Side-chain preferences of a nanobody modelled against PqqD

An asparagine marks the centre of this site, sitting in a short loop between a strand and a helix, where both its backbone and its side chain can form hydrogen bonds. It belongs to the target, the pyrroloquinoline quinone biosynthesis peptide chaperone PqqD from an unclassified Caballeronia, shown here as a sequence that may be one domain of the protein. The binder is a nanobody of 124 residues, numbered sequentially along the chain and not by an antibody scheme. All structures and binding effects described here are model predictions, and experiments might show something different.

Target sequence: MNIPMARARPRLRAPFRIEWDAYRRTVAIVHPLGRAELNRSAGEILSLCDGTRALDDIIDALEARFHATGLAADVSRFIDEARSRGWLD

Starting nanobody: QVQLQESGGGLVQAGGSLRLSCAASGRTSSIGSVGWFRQAPGKEREFVATVDWIIGDTVYADFVKGRFTLSRDNAKNMVYLQMNSLKPEDTAVYYCGAKSFLGTGYSESDFDYWGQGTQVTVSS

Predicted starting complex, target first:
């Protein structure tokens, strides 16, 4: 039996971190060996992946902040992609 | 990979409206933004509008602000460009493009996947 995704708590894998530049209005994923700029939604999602939030809580936070509905499938797919890249635990 | 297919182009009188659609399929998990470019005969392809695939933030080129509205329906993997108050100068082939969530630019070279284009013709 699969554990529901709502119980997983995505966490950015060390030493990756998310860096926001308020002056340039940019966001990047940063590693000692390099960095890559991200689009806004990728940065917003990964900033919530701190190990304290279940997937459903991440989705709810994004929907509330961006006044949106129906984000569950897309956020879940993004998180799976980020895991496949080795960015999340 | 990602496949994009445009629809909704056609002939319309000046002042009229059209709604363009872009259907995305394939491995859409890598998409960061979907947008529209247009190319008139003898001109370079120019940016029209883009939307963040997940949170829905939009960016419009200055020349289309106020007349065109970009929206998405991610349950159907669709992006729409509602074009109102059309002018003959809007006549062009309109292309749907998609870019990865890696990167922030809006130039043609920042987009990785393209549709075939749909013709919009605005007559006087």
């Amino acid at each position: 039996m699969n554990i529901p995704m709502a119980r997983a708590r995505p966490r950015l894998r060390a030493p990756f971190r998310i860096e926001w530049d308020a002056y340039r209005r940019t966001v990047a994923i940063v590693h000692p060996l390099g960095r890559a700029e991200l689009n806004r939604s990728a940065g917003e999602i990964l900033s919530l992946c701190d190990g304290t939030r279940a997937l459903d809580d991440i989705i709810d936070a994004l929907e509330a902040r961006f006044h949106a509905t129906g984000l569950a499938a897309d956020v879940s797919r993004f998180i799976d992609e980020a895991r496949s890249r080795g960015w999340l635990d | 990979q990602v496949q994009l297919q445009e629809s909704g182009g056609g002939l319309v009188q000046a002042g009229g409206s059209l709604r363009l659609s872009c259907a995305a399929s394939g491995r859409t998990s890598s998409i960061g933004s979907v947008g529209w470019f247009r190319q008139a005969p003898g001109k370079e392809r120019e940016f029209v509008a883009t939307v963040d695939w997940i949170i829905g933030d939009t960016v419009y080129a200055d020349f289309v602000k106020g007349r065109f509205t970009l929206s998405r329906d991610n349950a159907k993997n669709m992006v729409y460009l509602q074009m109102n108050s059309l002018k003959p100068e809007d006549t062009a082939v309109y292309y749907c493009g998609a870019k990865s969530f890696l990167g922030t630019g809006y130039s043609e070279s920042d987009f990785d996947y393209w549709g075939q284009g749909t013709q919009v013709t605005v007559s006087s």

The asparagine is target N39, and in the starting complex all three binder CDRs reach it, through G32 in CDR1, D52 in CDR2 and F101 in CDR3. On one side of it, CDR2 lies against the target helices, around R40, S41, F66 and F78. On the other, CDR3 runs from target W87 to the strand that carries E37. Each step below is compared with the parent sequence, meaning the best design up to that point, which is initially the starting nanobody.

(1) G103->Y, in CDR3, makes the modelled interaction much weaker. The glycine forms a backbone-to-backbone hydrogen bond with target E37, which tyrosine keeps while also resting against that residue. However, the neighbouring binder T104 loses its hydrogen bond to E37, and binder S29 loses its bond to target E81. A large ring probably crowds a place where the loop lies close to the target strand, so the substitution is dropped.

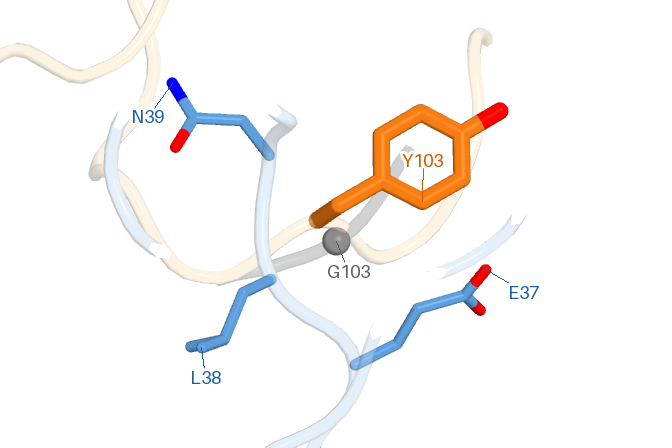
G103->Y is shown beside target E37, L38 and N39, with the old side chain in gray, the new one in orange and target residues in blue. Dashes in these pictures mark polar contacts in a single prediction; the text counts only contacts that most of the models share.

(2) With F101->M, also in CDR3, the nanobody is a much poorer predicted binder. The phenylalanine pairs its backbone with that of target N39 and sets its ring among target A42, F78, E81, R85 and W87. Methionine retains the backbone pairing, but of that group it touches only F78. The pose shifts, and although binder I54 and S100 find new contacts, G32 and D52 lose their bonds to target N39, and S29 its bond to E81. A flexible chain seems unable to replace a broad, flat ring, and F101 stays.

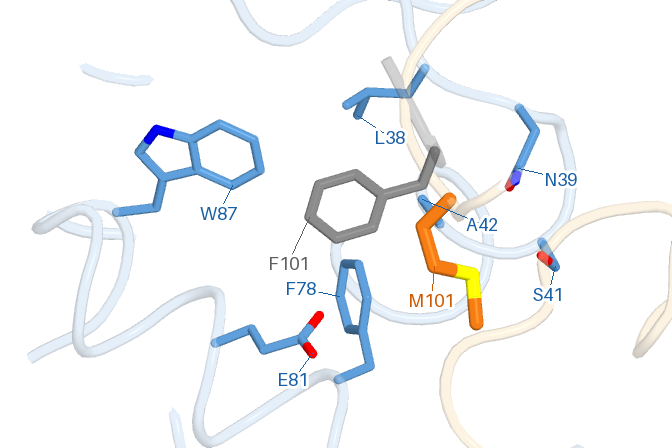
F101->M is shown with target N39, A42, F78, E81 and W87.

(3) D52->H in CDR2 greatly weakens the modelled interaction. The aspartate hydrogen-bonds to target N39 and to both the side chain and the backbone of S41, at the start of a helix, where exposed backbone NH groups generally welcome a carboxylate. Histidine is larger and lacks the negative charge, either of which could matter. The variant has no reliable pose from which to judge, and it is set aside.

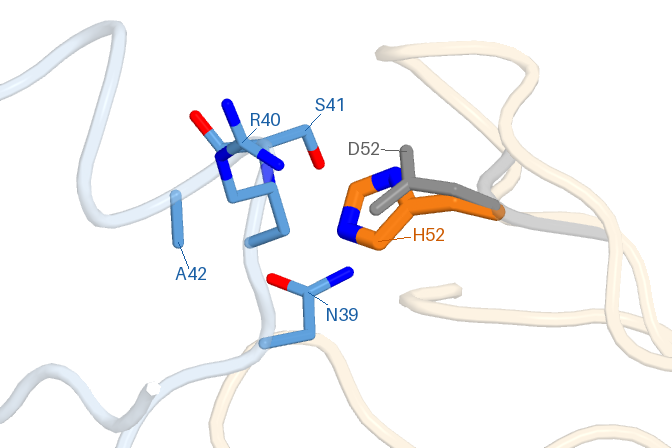
D52->H is laid onto the parent pose, next to target N39, R40, S41 and A42.

(4) A far poorer predicted binder results from F101->R. The model cannot place this variant with confidence, so its contacts are unknown. Arginine would bring a charge into the largely nonpolar space between target A42, F78 and W87, and the nearby E81 apparently offers too little compensation. The parent sequence is retained.

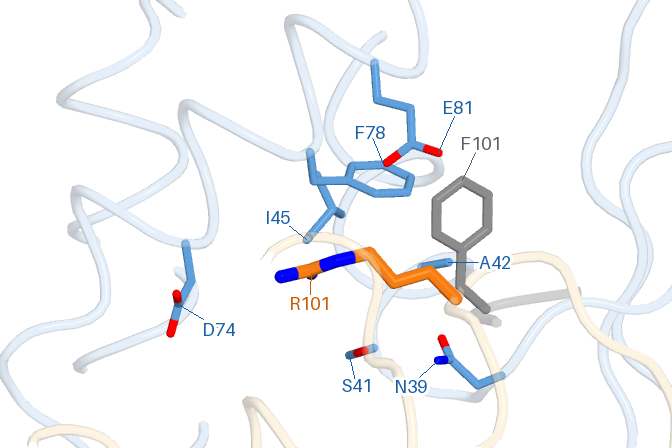
F101->R is shown among target N39, S41, A42, I45, D74, F78 and E81.

(5) After I55->E, in CDR2, the modelled interaction is much weaker. The isoleucine lies against target R40, S41 and F66, whereas the glutamate variant settles into no dependable pose. Glutamate could in principle pair with R40, but binder D57 already does so. Losing a compact nonpolar contact with F66 is a plausible cost, and isoleucine is kept.

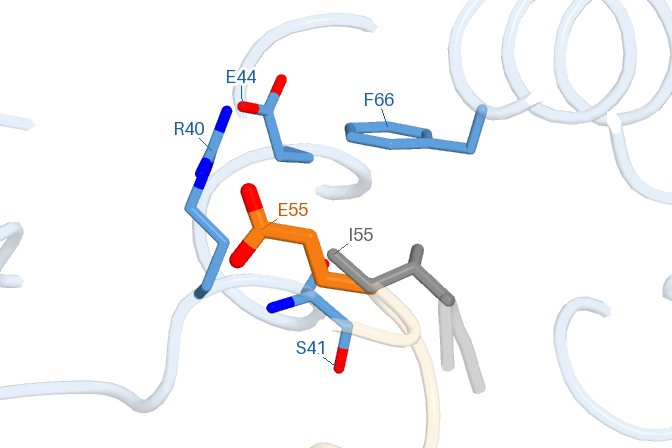
I55->E is superimposed on the parent pose, near target R40, S41, E44 and F66.

(6) D52->G also yields a much poorer predicted binder. Glycine makes no lasting contact with the target, so the aspartate's bonds to N39 and S41 disappear. The backbone of binder I55 picks up a bond to S41, but D57 loses its salt bridge with target R40 and S29 its bond to E81. Since both a larger residue and a smaller one fare badly, the aspartate's own hydrogen bonding is probably what counts, and it remains.

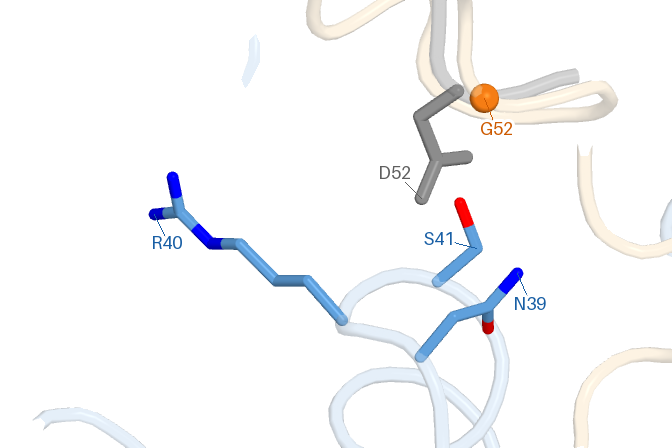
D52->G is shown facing target N39, R40 and S41.

(7) The modelled interaction gets weaker with F101->W, though by less than with methionine or arginine. Tryptophan preserves all of the phenylalanine's contacts and also reaches target L38, while binder I54 gains contact with target S41 and L71. The only bond lost is that between binder S29 and target E81. The pocket appears to suit an aromatic ring, but the larger one may push its surroundings out of line, and it is not adopted.

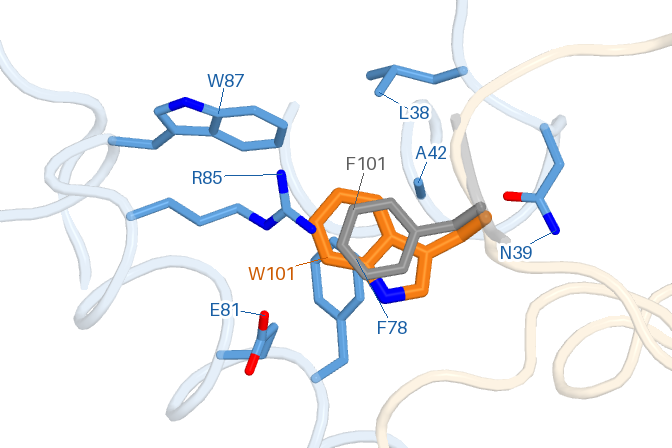
F101->W is shown with target L38, N39, A42, F78, E81, R85 and W87.

(8) Combining S33->K in CDR1 with F101->W gives a poorer predicted binder than the parent sequence. The serine only grazes target N39, while the lysine lies against it. Tryptophan now sits by target S41, A42 and F78, out of contact with E81, R85 and W87. CDR2 gains backbone bonds to S41, but binder D52 loses its bond to N39 and S29 its bond to E81. Comparison with step 7 suggests that lysine rearranges the contacts without making up for the tryptophan, so neither is carried forward.

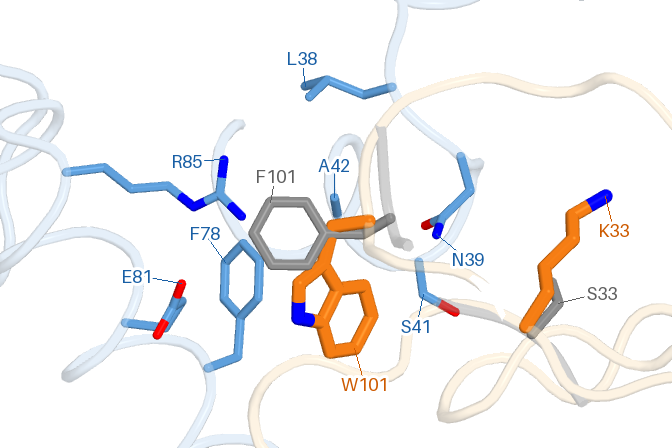
S33->K and F101->W are shown together with target L38, N39, S41, A42, F78, E81 and R85.

(9) G32->L, in CDR1, leaves the modelled interaction much weaker. Leucine keeps the glycine's backbone bond to target N39 and adds packing against N39, A42 and F78, while binder S33 and I54 also gain contacts. Nothing is lost, so the contacts do not explain the result. The loop may need a backbone shape that glycine adopts more easily, or leucine may crowd binder F101, which also uses target A42 and F78. Glycine stays.

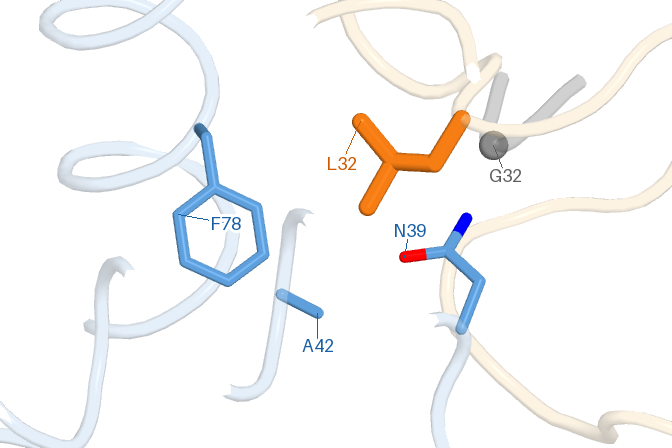
G32->L is shown against target N39, A42 and F78.

(10) I55->Y makes the nanobody a much poorer predicted binder. Tyrosine might be expected to stack with target F66, which the isoleucine touches, yet no trustworthy pose emerges. Taken with step 5, this suggests that the patch formed by target R40, S41 and F66 prefers a compact aliphatic group to either a charge or a large ring. The parent sequence is unchanged.

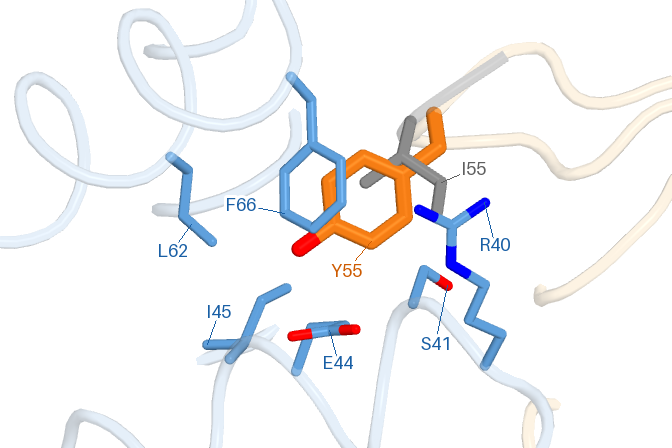
I55->Y is shown near target R40, S41, E44, I45, L62 and F66.

(11) With L102->I, in CDR3, the modelled interaction gets stronger. Both isomers rest on target W87 and no other contact changes, so the contacts give no direct explanation. Isoleucine branches at the beta carbon, which may fit the tryptophan better or favor an extended backbone between binder F101 and G103, both of which pair with the target backbone. This variant becomes the parent sequence.

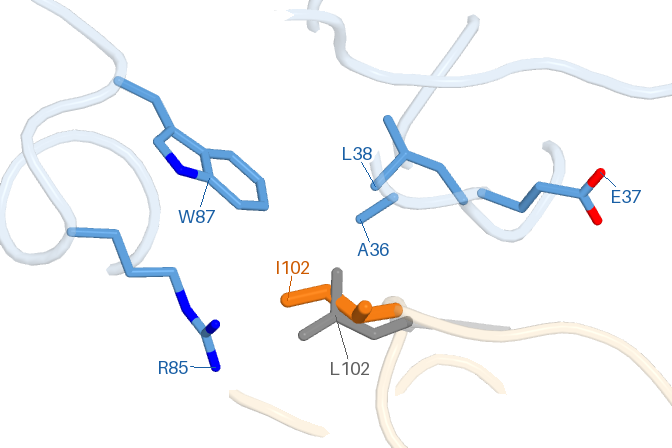
L102->I is shown beside target A36, E37, L38, R85 and W87.

(12) K99->R and S100->D, made together in CDR3, produce a better predicted binder. Neither original residue has a persistent target contact, and the arginine has none either, but the aspartate forms a salt bridge with target R85. That charge pair at the edge of the F101 pocket is the most visible explanation, although neither substitution is tested alone and the credit cannot be divided. Both join I102 in the parent sequence.

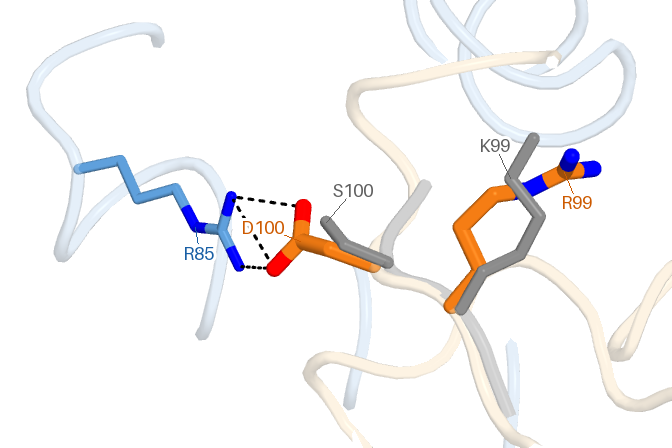
K99->R and S100->D are shown with target R85.

(13) I102->V strengthens the modelled interaction further. Valine still sits on target W87, and binder T104 now packs against target L38. Keeping the beta branch while removing one carbon may let this stretch of CDR3 settle closer to the target. The parent sequence now carries R99, D100 and V102.

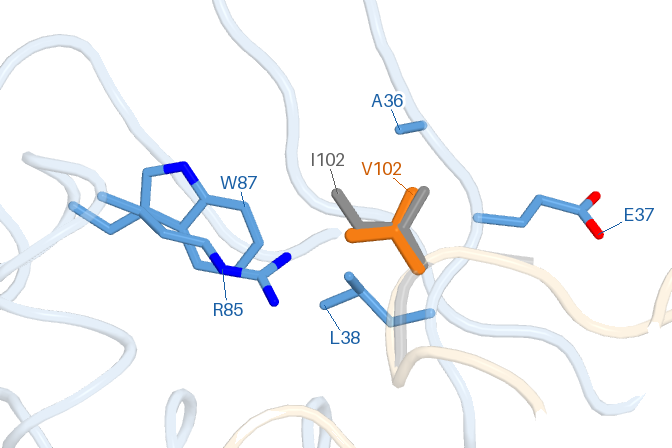
I102->V is shown with target A36, E37, L38, R85 and W87.

(14) The variant bearing G32->T is a far poorer predicted binder. Threonine hydrogen-bonds to target N39 in place of the glycine's backbone bond, and binder S30 and I55 gain contacts with target E81 and S41, respectively. Meanwhile binder D52 loses its bond to N39, and I54 comes away from target F78. A polar side chain thus fares badly here, as a nonpolar one does, which points to a need for glycine's small size or backbone freedom. The substitution is discarded.

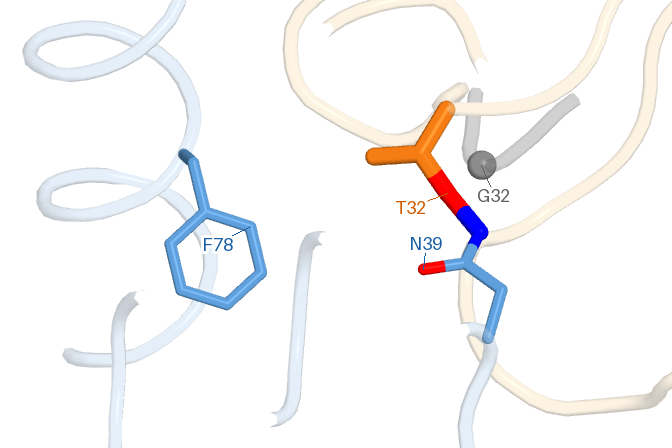
G32->T is shown next to target N39 and F78.

(15) I55->E, now on the parent sequence with the altered CDR3, again makes the modelled interaction much weaker. The isoleucine's packing on target R40, S41 and F66 is given up, and the complex once more has no well-defined arrangement. The gains in CDR3 apparently cannot offset a charge at this CDR2 position, so I55 is retained.

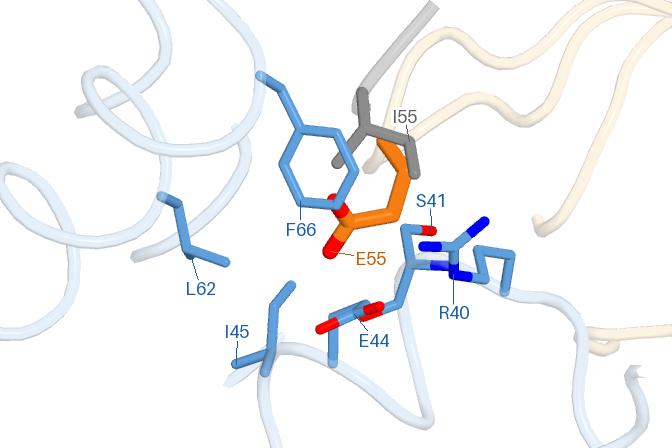
I55->E is overlaid on the parent pose, with target R40, S41, E44, I45, L62 and F66.

(16) V102->L restores the original residue and gives a poorer predicted binder. Leucine still touches target W87, but the contact between binder T104 and target L38 disappears, reversing the gain of step 13. Steps 11, 13 and 16 agree on an order of valine, then isoleucine, then leucine, consistent with a preference for a small, beta-branched side chain. Valine is kept.

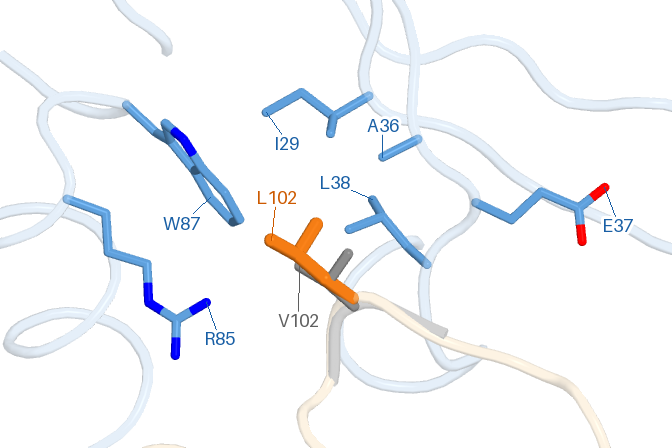
V102->L is shown near target A36, E37, L38, R85 and W87.

(17) Under F101->D the modelled interaction gets much weaker. Aspartate has a backbone hydrogen bond to target N39 but none of the ring's packing on A42, F78, E81, R85 and W87. The binder moves, and while its I54 reaches target L71, G32 loses its bond to N39. Target E81 also loses its bond to binder S29 and the salt bridge it makes with binder R27 in the parent sequence. A short, charged side chain probably leaves the pocket unfilled, and phenylalanine stays.

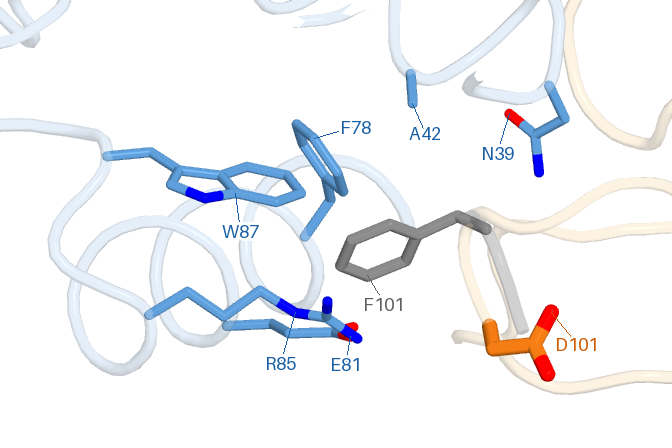
F101->D is shown among target N39, A42, F78, E81, R85 and W87.

The best design overall is the one reached in step 13, which differs from the start by K99->R, S100->D and L102->V. It is a far better predicted binder than the starting nanobody, and its interface is modelled with confidence.

Final nanobody: QVQLQESGGGLVQAGGSLRLSCAASGRTSSIGSVGWFRQAPGKEREFVATVDWIIGDTVYADFVKGRFTLSRDNAKNMVYLQMNSLKPEDTAVYYCGARDFVGTGYSESDFDYWGQGTQVTVSS

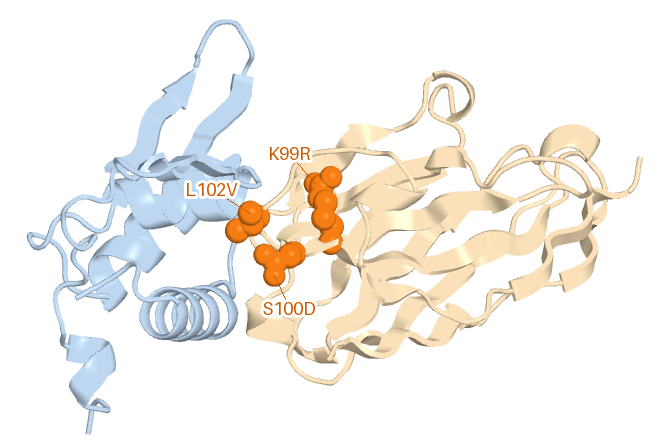
The whole final complex is shown with the target in pale blue, the binder in pale orange and the side chains that differ from the start as orange spheres.

The predictions favor a binder that keeps a close fit around target N39. Binder position 101 does best as phenylalanine, pairing its backbone with N39 and filling the space among target A42, F78, E81, R85 and W87. Binder position 52 calls for aspartate to bond with target N39 and S41, and position 55 for a compact aliphatic residue, here isoleucine, against target F66. Glycine is preferred at binder positions 32 and 103, where the backbone bonds to target N39 and E37.

Around this core, the predicted gains come from a small, beta-branched residue at binder position 102, resting on target W87, and from the pair R99 and D100, whose aspartate meets target R85. Binder R27, S29, I54, D57 and T104 supply further contacts but are not varied here. The predictions argue against adding side chains at the glycines, removing or enlarging the aspartate at 52, placing an acid or a large ring at 55, and putting a charged, flexible or larger residue at 101. They also caution against judging a substitution by its added contacts, since several variants touch more of this target and are still poorer predicted binders.